# Mutating an antibody against a Nevskia YciI family protein

A helical arginine, with a glutamate as its next-door neighbour, is the most distinctive residue of this site on a YciI family protein from Nevskia. Around that charged pair lie helical surfaces rich in alanine and valine. The binder is an antibody Fv, with heavy (HC) and light (LC) variable domains.

Target sequence, possibly one domain of the protein: MKHFLVESTYLVPLATLETVRGAHRVYLQAGIDQGMVLCAGPQASGVGGVILVRGDSQETIEAFFASDPYVREGFARYRYVEFKPVLHAPLLADWTGAA

Starting antibody: VH: QVQLQESGPGLVAPSQSLSITCTVSGFSLTSRHYNWVRQPPGKGLEWLGMITNSGSTYYNSALKSRLSISKDNSKSQVFLKMNSLHTDDTARYYCARDEYASMRYWGQGTTVTVSS VL: DIVLTQSPASLSASVGETVTITCRASGNIYNFLAWYQQKQGKSPQLLVYYASNLADGVPSRFSGSGSGTQYSLKINSLQPDDFGSYYCQHSFPTITFGGGTKLEIK

Structure prediction before any mutation:
């Protein structure tokens, strides 16, 4: 089980992004339901978003996000940073634990 | 007006390779994903794979060992290669452009017949 | 991988009738489902995206509905131009087509 910070960068104006934002959030909720996505949200600066995810590999995570409405429409570019969650709050023990 | 046009070899012998070109006009290849879909005579649609706006590729798992998708952004072309052809690969081959998690724009398709 | 099962596989109906075609997913696809129409000898055309949104230029007698694993395409008051094949397609997370439904004139 590997863990990633995914940083999105918006490539279109926010008004254009809004045309699929609802579908994007449904897609992320599906990832949460599957235990893949921990949390996600827009950056305060408004230039992109952040998603915390886990999966077997970066290739698996990239395959999942290839069908994200933001990526499919070409409205955002995603960058993947693998990390090991060696420190975590007790609340996150199951999500960060070895499976 | 977005237009997609497939061009392929028409007739190919078994065990050989297939190459099909999708030429796109009216749109940049870097803004959306492009899909390849085939339809054998009298049969349904089968998704083959896609190339993302950034150039990553994903394939139908049953066929991925024989498929290769690439693109040339400067020529506005998307390419499909399929190796080790069988007669069962006889089909009409389409390229299609994504919009709203769906294949909004389709080419006319090109028929490929695999026979000796 | 999520499999789509369309039913019926074929259907005969008269002009003016209302028909419903169903698409069942083997797991939740979160409304990432599209419907396509294909007339004989032509390329597929998008009818519905995100389960229920009509594509531009599609007549309002077409409607999509459903959620979870069960989705439907309804065609009210069939016109002569509506006969052909219909396919569902999901994109969650992979891409797969249903087996198709052939709609023929009775």
């Amino acid at each position: 089980m590997k863990h990633f910070l995914v940083e999105s960068t918006y490539l279109v104006p926010l008004a254009t992004l809004e045309t699929v934002r609802g579908a994007h959030r449904v897609y992320l909720q599906a990832g949460i339901d599957q235990g893949m996505v921990l949390c996600a949200g827009p950056q305060a600066s408004g230039v992109g978003g952040v998603i915390l995810v886990r999966g077997d590999s970066q290739e698996t995570i990239e395959a999942f996000f290839a069908s994200d409405p933001y990526v499919r429409e070409g409205f955002a570019r995603y960058r993947y940073v693998e990390f090991k969650p060696v420190l975590h709050a007790p609340l996150l023990a199951d999500w960060t634990g070895a499976a | 007006q977005v237009q997609l046009q497939e061009s392929g070899p028409g007739l190919v012998a078994p065990s050989q390779s297939l190459s099909i070109t999708c030429t796109v006009s009216g749109f940049s290849l870097t803004s959306r994903h492009y899909n390849w879909v085939r339809q054998p005579p009298g049969k349904g649609l089968e998704w083959l794979g896609m190339i993302t706006n950034s150039g990553s590729t994903y394939y139908n798992s049953a066929l991925k060992s024989r498929l290769s998708i690439s693109k040339d952004n400067s020529k506005s072309q998307v390419f499909l290669k399929m190796n080790s052809l069988h007669t069962d690969d006889t089909a009409r081959y389409y390229c299609a452009r994504d919009e709203y998690a769906s294949m909004r724009y389709w080419g006319q398709g090109t028929t490929v017949t695999v026979s000796s | 991988d999520i499999v789509l099962t369309q039913s019926p596989a074929s259907l005969s109906a008269s002009v003016g009738e209302t028909v419903t075609i169903t698409c069942r997913a083997s797991g939740n696809i979160y409304n990432f489902l599209a419907w396509y129409q294909q007339k004989q000898g032509k390329s597929p055309q998008l009818l519905v995206y995100y389960a229920s949104n009509l594509a531009d230029g599609v007549p309002s007698r077409f409607s999509g509905s459903g959620s979870g694993t069960q989705y439907s395409l309804k065609i009210n008051s069939l016109q002569p131009d509506d006969f052909g094949s219909y396919y569902c397609q999901h994109s969650f997370p992979t891409i797969t087509f249903g087996g198709g439904t052939k709609l023929e004139i009775k």

Numbering runs sequentially along each chain, and antibody residues are marked HC or LC. The structures and binding effects here are a model's presumably sensible estimates, and none is measured. Each step mutates the parent sequence, meaning the best design so far.

## Step 1: LC Phe32Thr

Problem: Can a small polar residue replace this CDR-L1 ring?

Solution: LC Phe32Thr reduces predicted binding. The phenylalanine rests against target Ala23, Tyr27 and Pro69, whereas the mutant cannot be placed reliably on the target. Threonine probably covers too little of this nonpolar patch, so the parent stays.

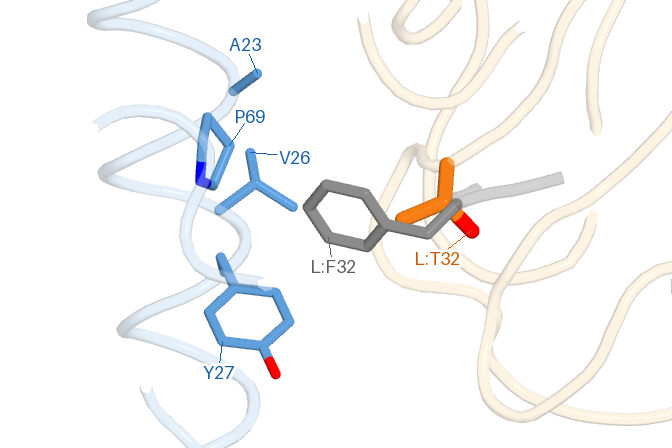
LC Phe32Thr near target Ala23, Val26, Tyr27 and Pro69, with the old side chain gray, the new one orange and target residues blue. Here and below, any dashes link polar atoms that lie close in one sampled model; the text counts only contacts that most of the models share.

## Step 2: LC Ser91Asn

Problem: What does a larger polar side chain do in CDR-L3?

Solution: Predicted binding is weaker with LC Ser91Asn, which is dropped. Serine hydrogen bonds to target Arg72. Asparagine can make hydrogen bonds too, but the modelled complex becomes uncertain, perhaps because there is little room beside the arginine.

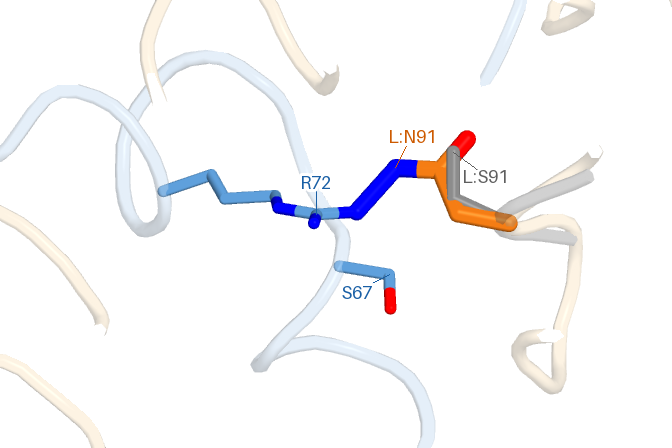
LC Ser91Asn with target Ser67 and Arg72.

## Step 3: LC Phe32Lys

Problem: Does a long, charged side chain suit this CDR-L1 position?

Solution: The LC Phe32Lys mutant is a poorer predicted binder, and no dependable arrangement emerges for it. Lysine trades a flat ring for a flexible chain and a charge, which target Ala23, Tyr27 and Pro69 seem ill equipped to accommodate. Phenylalanine stays.

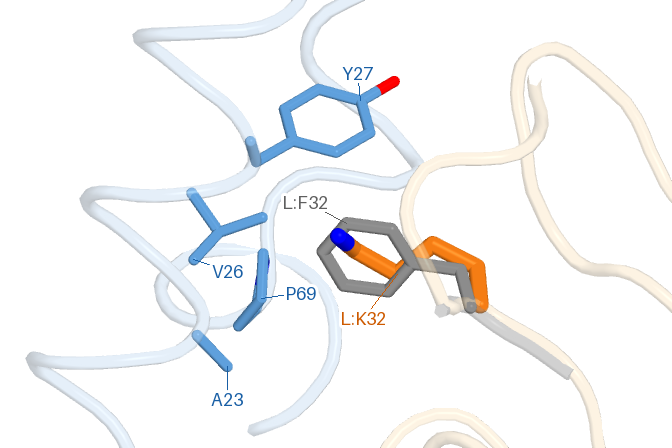
LC Phe32Lys, overlaid on the parent's pose, with target Ala23, Val26, Tyr27 and Pro69.

## Step 4: LC Phe32Tyr

Problem: What if the ring stays and gains a hydroxyl?

Solution: LC Phe32Tyr weakens predicted binding and is set aside. Even this modest change leaves the docking in doubt. Being aromatic is apparently not enough: the hydroxyl may crowd the patch around target Tyr27 and Pro69, or be buried without a partner.

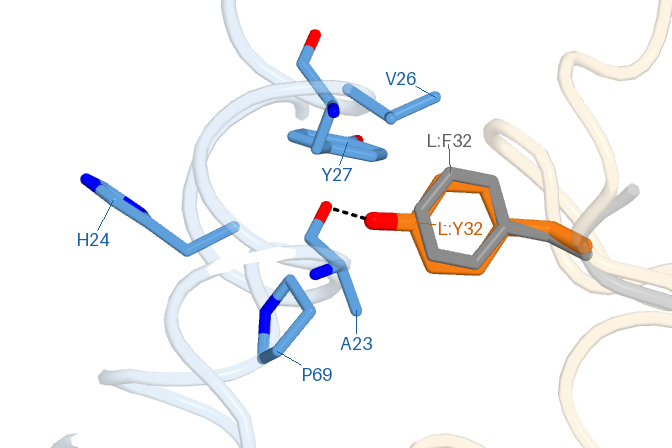
LC Phe32Tyr with target Ala23, His24, Val26, Tyr27 and Pro69.

## Step 5: LC Tyr30Lys

Problem: Can lysine stand in for this CDR-L1 tyrosine?

Solution: Predicted binding is reduced by LC Tyr30Lys. Tyrosine lies against target Val26 and Ala30 while hydrogen bonding to Asp33. Lysine could in principle pair with that aspartate, but the model settles on no trustworthy complex. The ring's nonpolar coverage probably matters, and the parent keeps it.

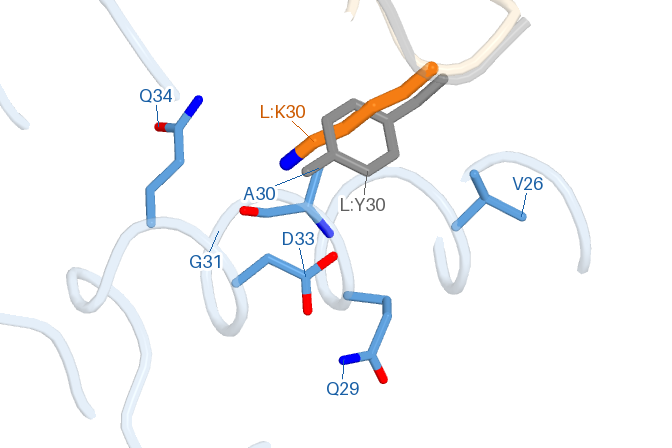
LC Tyr30Lys, overlaid on the parent's pose, near target Val26, Ala30, Asp33 and Gln34.

## Step 6: HC Ser102Val

Problem: How does a branched, nonpolar residue fare here in CDR-H3?

Solution: HC Ser102Val gives a poorer predicted binder and is discarded. Serine only grazes target Arg72, yet the valine version has no reliable placement. So light a contact does not explain the loss, although branching might disturb the loop's shape.

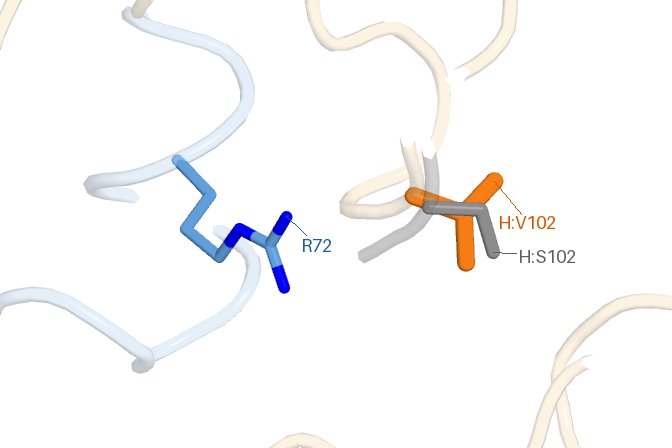
HC Ser102Val beside target Arg72.

## Step 7: LC Phe32Ile

Problem: Can an aliphatic hydrophobe do the job of the CDR-L1 phenylalanine?

Solution: With LC Phe32Ile, predicted binding is weaker, so the parent stands. The model is unsure where this mutant sits. Taken with threonine, lysine and tyrosine, this suggests that target Ala23, Tyr27 and Pro69 favor the particular shape of a plain phenyl ring.

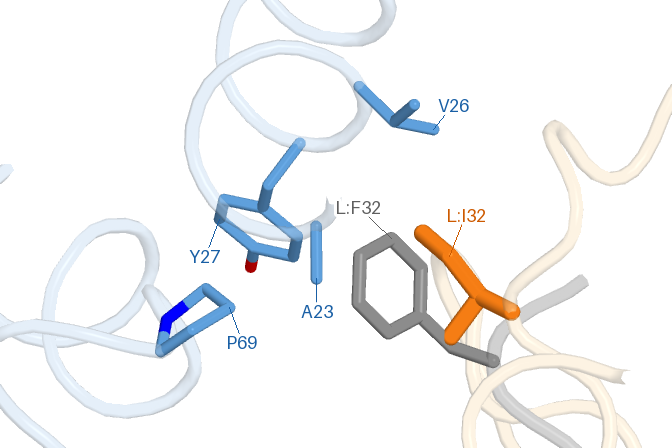
LC Phe32Ile with target Ala23, Val26, Tyr27 and Pro69.

## Step 8: HC Asp98Thr

Problem: What happens when this CDR-H3 position loses its negative charge?

Solution: HC Asp98Thr reduces predicted binding and is not kept. Aspartate lies against target Arg72 and forms a salt bridge with it. Neutral threonine cannot supply that pairing, a likely reason why the mutant's position on the target is uncertain.

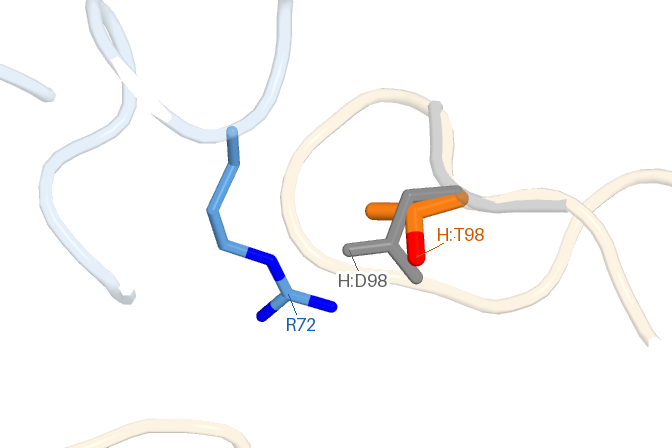
HC Asp98Thr, overlaid on the parent's pose, beside target Arg72.

## Step 9: HC His33Tyr

Problem: How does a larger ring behave in CDR-H1?

Solution: Predicted binding is greatly improved by HC His33Tyr, which joins the parent sequence. Histidine hydrogen bonds to the backbone of target Ala66 and touches Val71 and Arg72. Tyrosine keeps the bond and the Arg72 contact, but leans on Ala66 in place of Val71. Its longer ring may fit the space between Ala66 and Arg72 more snugly.

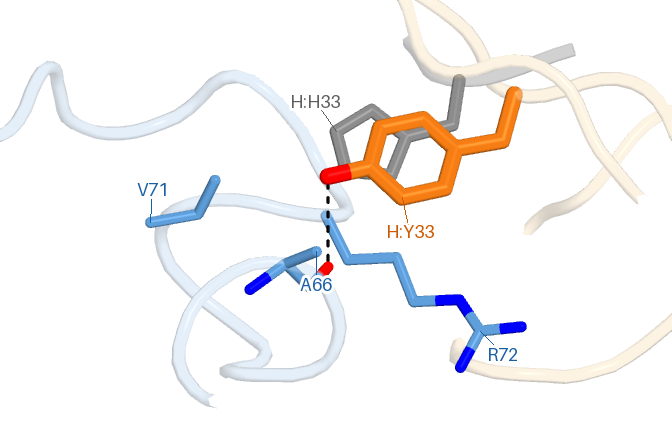
HC His33Tyr with target Ala66, Val71 and Arg72.

## Step 10: HC Arg32Glu

Problem: What does reversing a CDR-H1 charge do?

Solution: HC Arg32Glu makes a far poorer predicted binder. The arginine forms a salt bridge with target Glu73, and the mutant yields no convincing complex. Glutamate presumably turns attraction into repulsion, so arginine is retained.

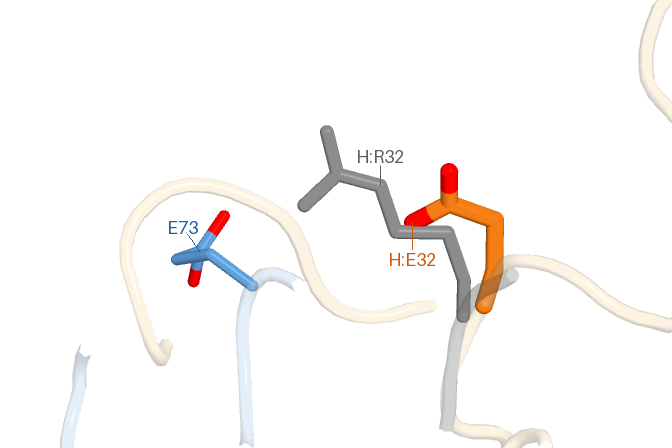
HC Arg32Glu, overlaid on the parent's pose, beside target Glu73.

## Step 11: HC Ser31Ala

Problem: Does this CDR-H1 serine need its hydroxyl?

Solution: Predicted binding is essentially unchanged with HC Ser31Ala. Serine and alanine both just brush target Glu73, so the hydroxyl seems to contribute little. With no clear gain, the parent keeps serine.

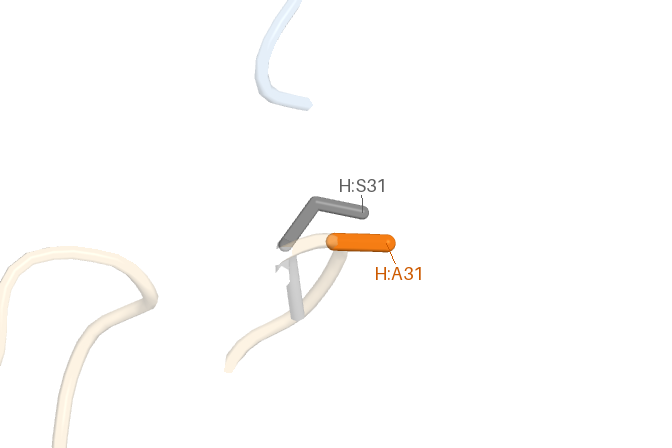
HC Ser31Ala, with no target residue near enough to draw.

## Step 12: LC Ser91Lys

Problem: How does a positive charge fare at this CDR-L3 position?

Solution: LC Ser91Lys sharply reduces predicted binding and is dropped. Serine's hydrogen bond to target Arg72 gives way to a lysine pressed against that arginine, placing two positive charges together. Elsewhere, HC Ala101 gains a backbone hydrogen bond to target Glu73 and HC Asp98 escapes its unfavorable closeness to that glutamate, but these evidently do not compensate. Since asparagine also loses, size probably counts alongside charge.

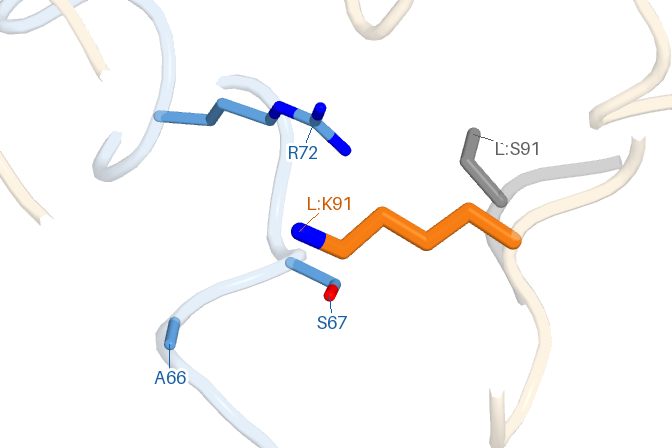
LC Ser91Lys with target Ala66, Ser67 and Arg72.

## Step 13: LC Ile95Thr

Problem: What follows from making this branched CDR-L3 residue smaller and more polar?

Solution: Predicted binding is stronger with LC Ile95Thr, and the mutation is carried forward. Both side chains make only glancing contact with target Arg72, so the contacts do not account for the gain. Threonine might simply be more comfortable at the edge of a charged group.

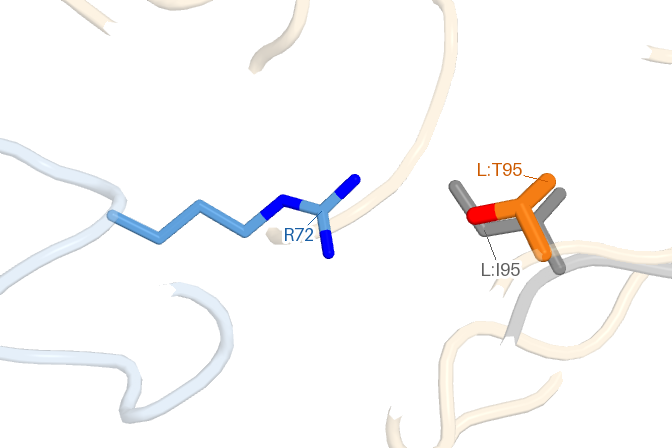
LC Ile95Thr beside target Arg72.

## Step 14: HC Tyr100Phe

Problem: Does the hydroxyl on this CDR-H3 ring matter?

Solution: HC Tyr100Phe leaves predicted binding about the same. Either ring touches target Val20 and Glu73, and the backbone hydrogen bond to Glu73 persists. The hydroxyl looks dispensable, but removing it brings no advantage, so tyrosine stays.

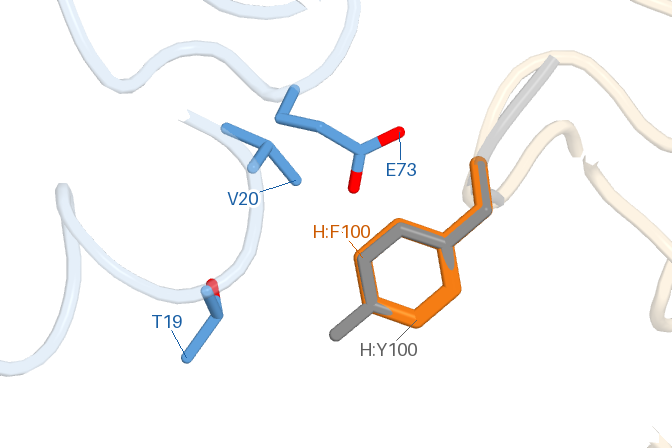
HC Tyr100Phe with target Thr19, Val20 and Glu73.

## Step 15: LC Tyr50Pro

Problem: What does proline do in place of this CDR-L2 tyrosine?

Solution: Predicted binding is much weaker with LC Tyr50Pro, so the parent stands. Tyrosine covers target Ala23, while proline holds no lasting contact. LC Phe32 gains target Val26 but loses Pro69, and HC Asp98 loses both its close fit against target Arg72 and its unfavorable proximity to Glu73. The missing ring, proline's rigid backbone or both may unsettle the wider interface.

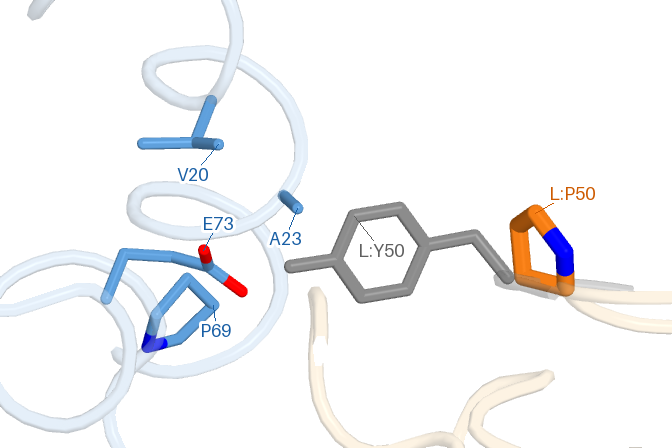
LC Tyr50Pro with target Val20, Ala23, Pro69 and Glu73.

## Step 16: LC Asn31Gly

Problem: What happens when this CDR-L1 side chain is removed altogether?

Solution: The LC Asn31Gly mutant is a better predicted binder and becomes the parent sequence. Neither residue touches the target consistently. However, neighbouring LC Phe32 now reaches target Val26, while HC Asp98 no longer nestles against target Arg72, though their salt bridge remains. Glycine's backbone freedom may let the loop seat its phenylalanine better.

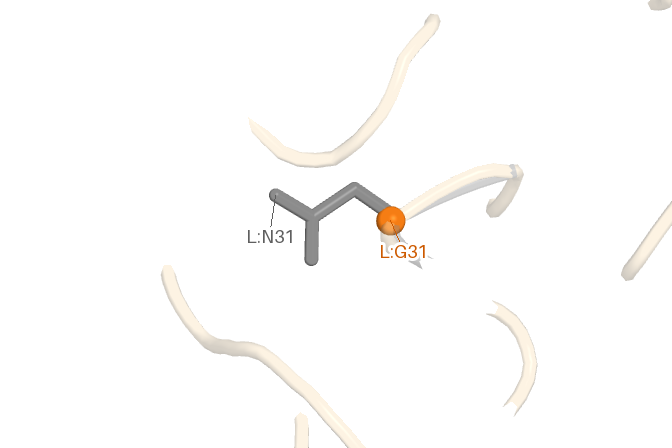
LC Asn31Gly, with no target residue within drawing range.

## Step 17: HC Tyr58Leu

Problem: Can leucine take over from this CDR-H2 tyrosine?

Solution: HC Tyr58Leu weakens predicted binding and is not adopted. Tyrosine spans target Ala63 and Ala66, but leucine keeps no stable contact, and LC Phe32 loses target Val26 as well. Alanines barely protrude from a helix, so reaching them probably takes a long, broad side chain.

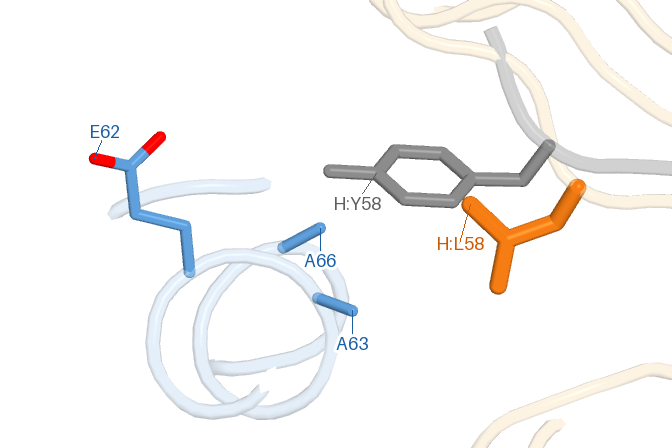
HC Tyr58Leu with target Glu62, Ala63 and Ala66.

## Step 18: HC Tyr100Lys

Problem: Can a flexible, charged chain replace the CDR-H3 ring?

Solution: Predicted binding is roughly unchanged by HC Tyr100Lys, so the parent remains. Lysine still touches target Val20 and keeps the backbone hydrogen bond to Glu73, though it loses the ring's contact with that glutamate. HC Asp98 settles against target Arg72 again. Tyrosine, phenylalanine and lysine perform alike, suggesting that the backbone bond and some contact with Val20 are enough.

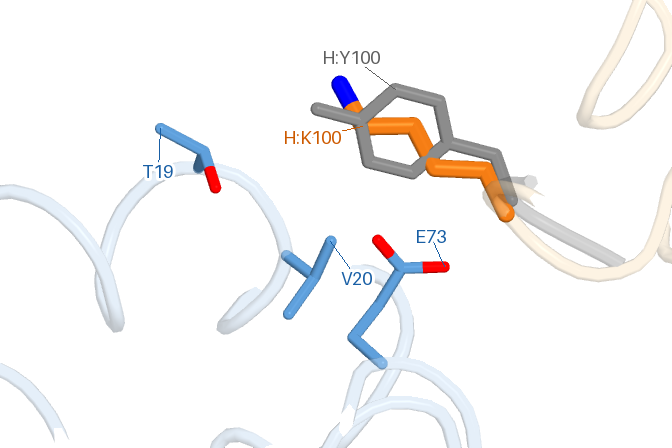
HC Tyr100Lys with target Thr19, Val20 and Glu73.

## The resulting antibody

The best design carries HC His33Tyr, LC Ile95Thr and LC Asn31Gly. Its predicted binding is far stronger than that of the starting antibody, and its interface is modelled with confidence.

Final antibody: VH: QVQLQESGPGLVAPSQSLSITCTVSGFSLTSRYYNWVRQPPGKGLEWLGMITNSGSTYYNSALKSRLSISKDNSKSQVFLKMNSLHTDDTARYYCARDEYASMRYWGQGTTVTVSS VL: DIVLTQSPASLSASVGETVTITCRASGNIYGFLAWYQQKQGKSPQLLVYYASNLADGVPSRFSGSGSGTQYSLKINSLQPDDFGSYYCQHSFPTTTFGGGTKLEIK

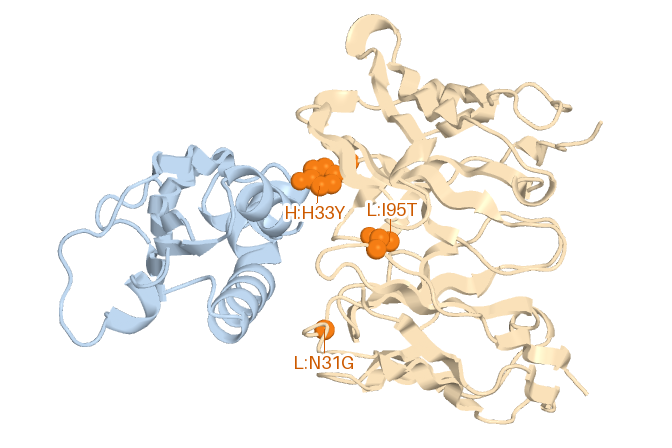
The whole final complex, with the target pale blue, the antibody pale orange and the side chains that differ from the start as orange spheres.

## What this target wants from a binder

The predictions favor opposite charges facing the target's charged pair: HC Asp98 for Arg72 and HC Arg32 for Glu73. Beside them, they favor tyrosine at HC position 33, which hydrogen bonds to the backbone of target Ala66 and rests against Ala66 and Arg72.

The nonpolar helical surfaces appear to want rings. LC Phe32 covers target Ala23, Val26, Tyr27 and Pro69, and none of its tested replacements does as well. LC Tyr30 serves target Val26, Ala30 and Asp33, LC Tyr50 covers Ala23, and HC Tyr58 spans Ala63 and Ala66. Two further contacts go untested: LC Phe92 against target Tyr27, Ala30 and Phe64, and the backbone hydrogen bond from LC Pro93 to target Ser67.

At the margins, the predictions favor small residues: LC Gly31, Ser91 and Thr95, and HC Ser102. HC positions 31 and 100 tolerate the changes tried. The things to avoid are a lysine against target Arg72, an acid replacing the partner of Glu73, extra bulk at LC position 91 or HC position 102, and giving up the rings that cover the target's alanines.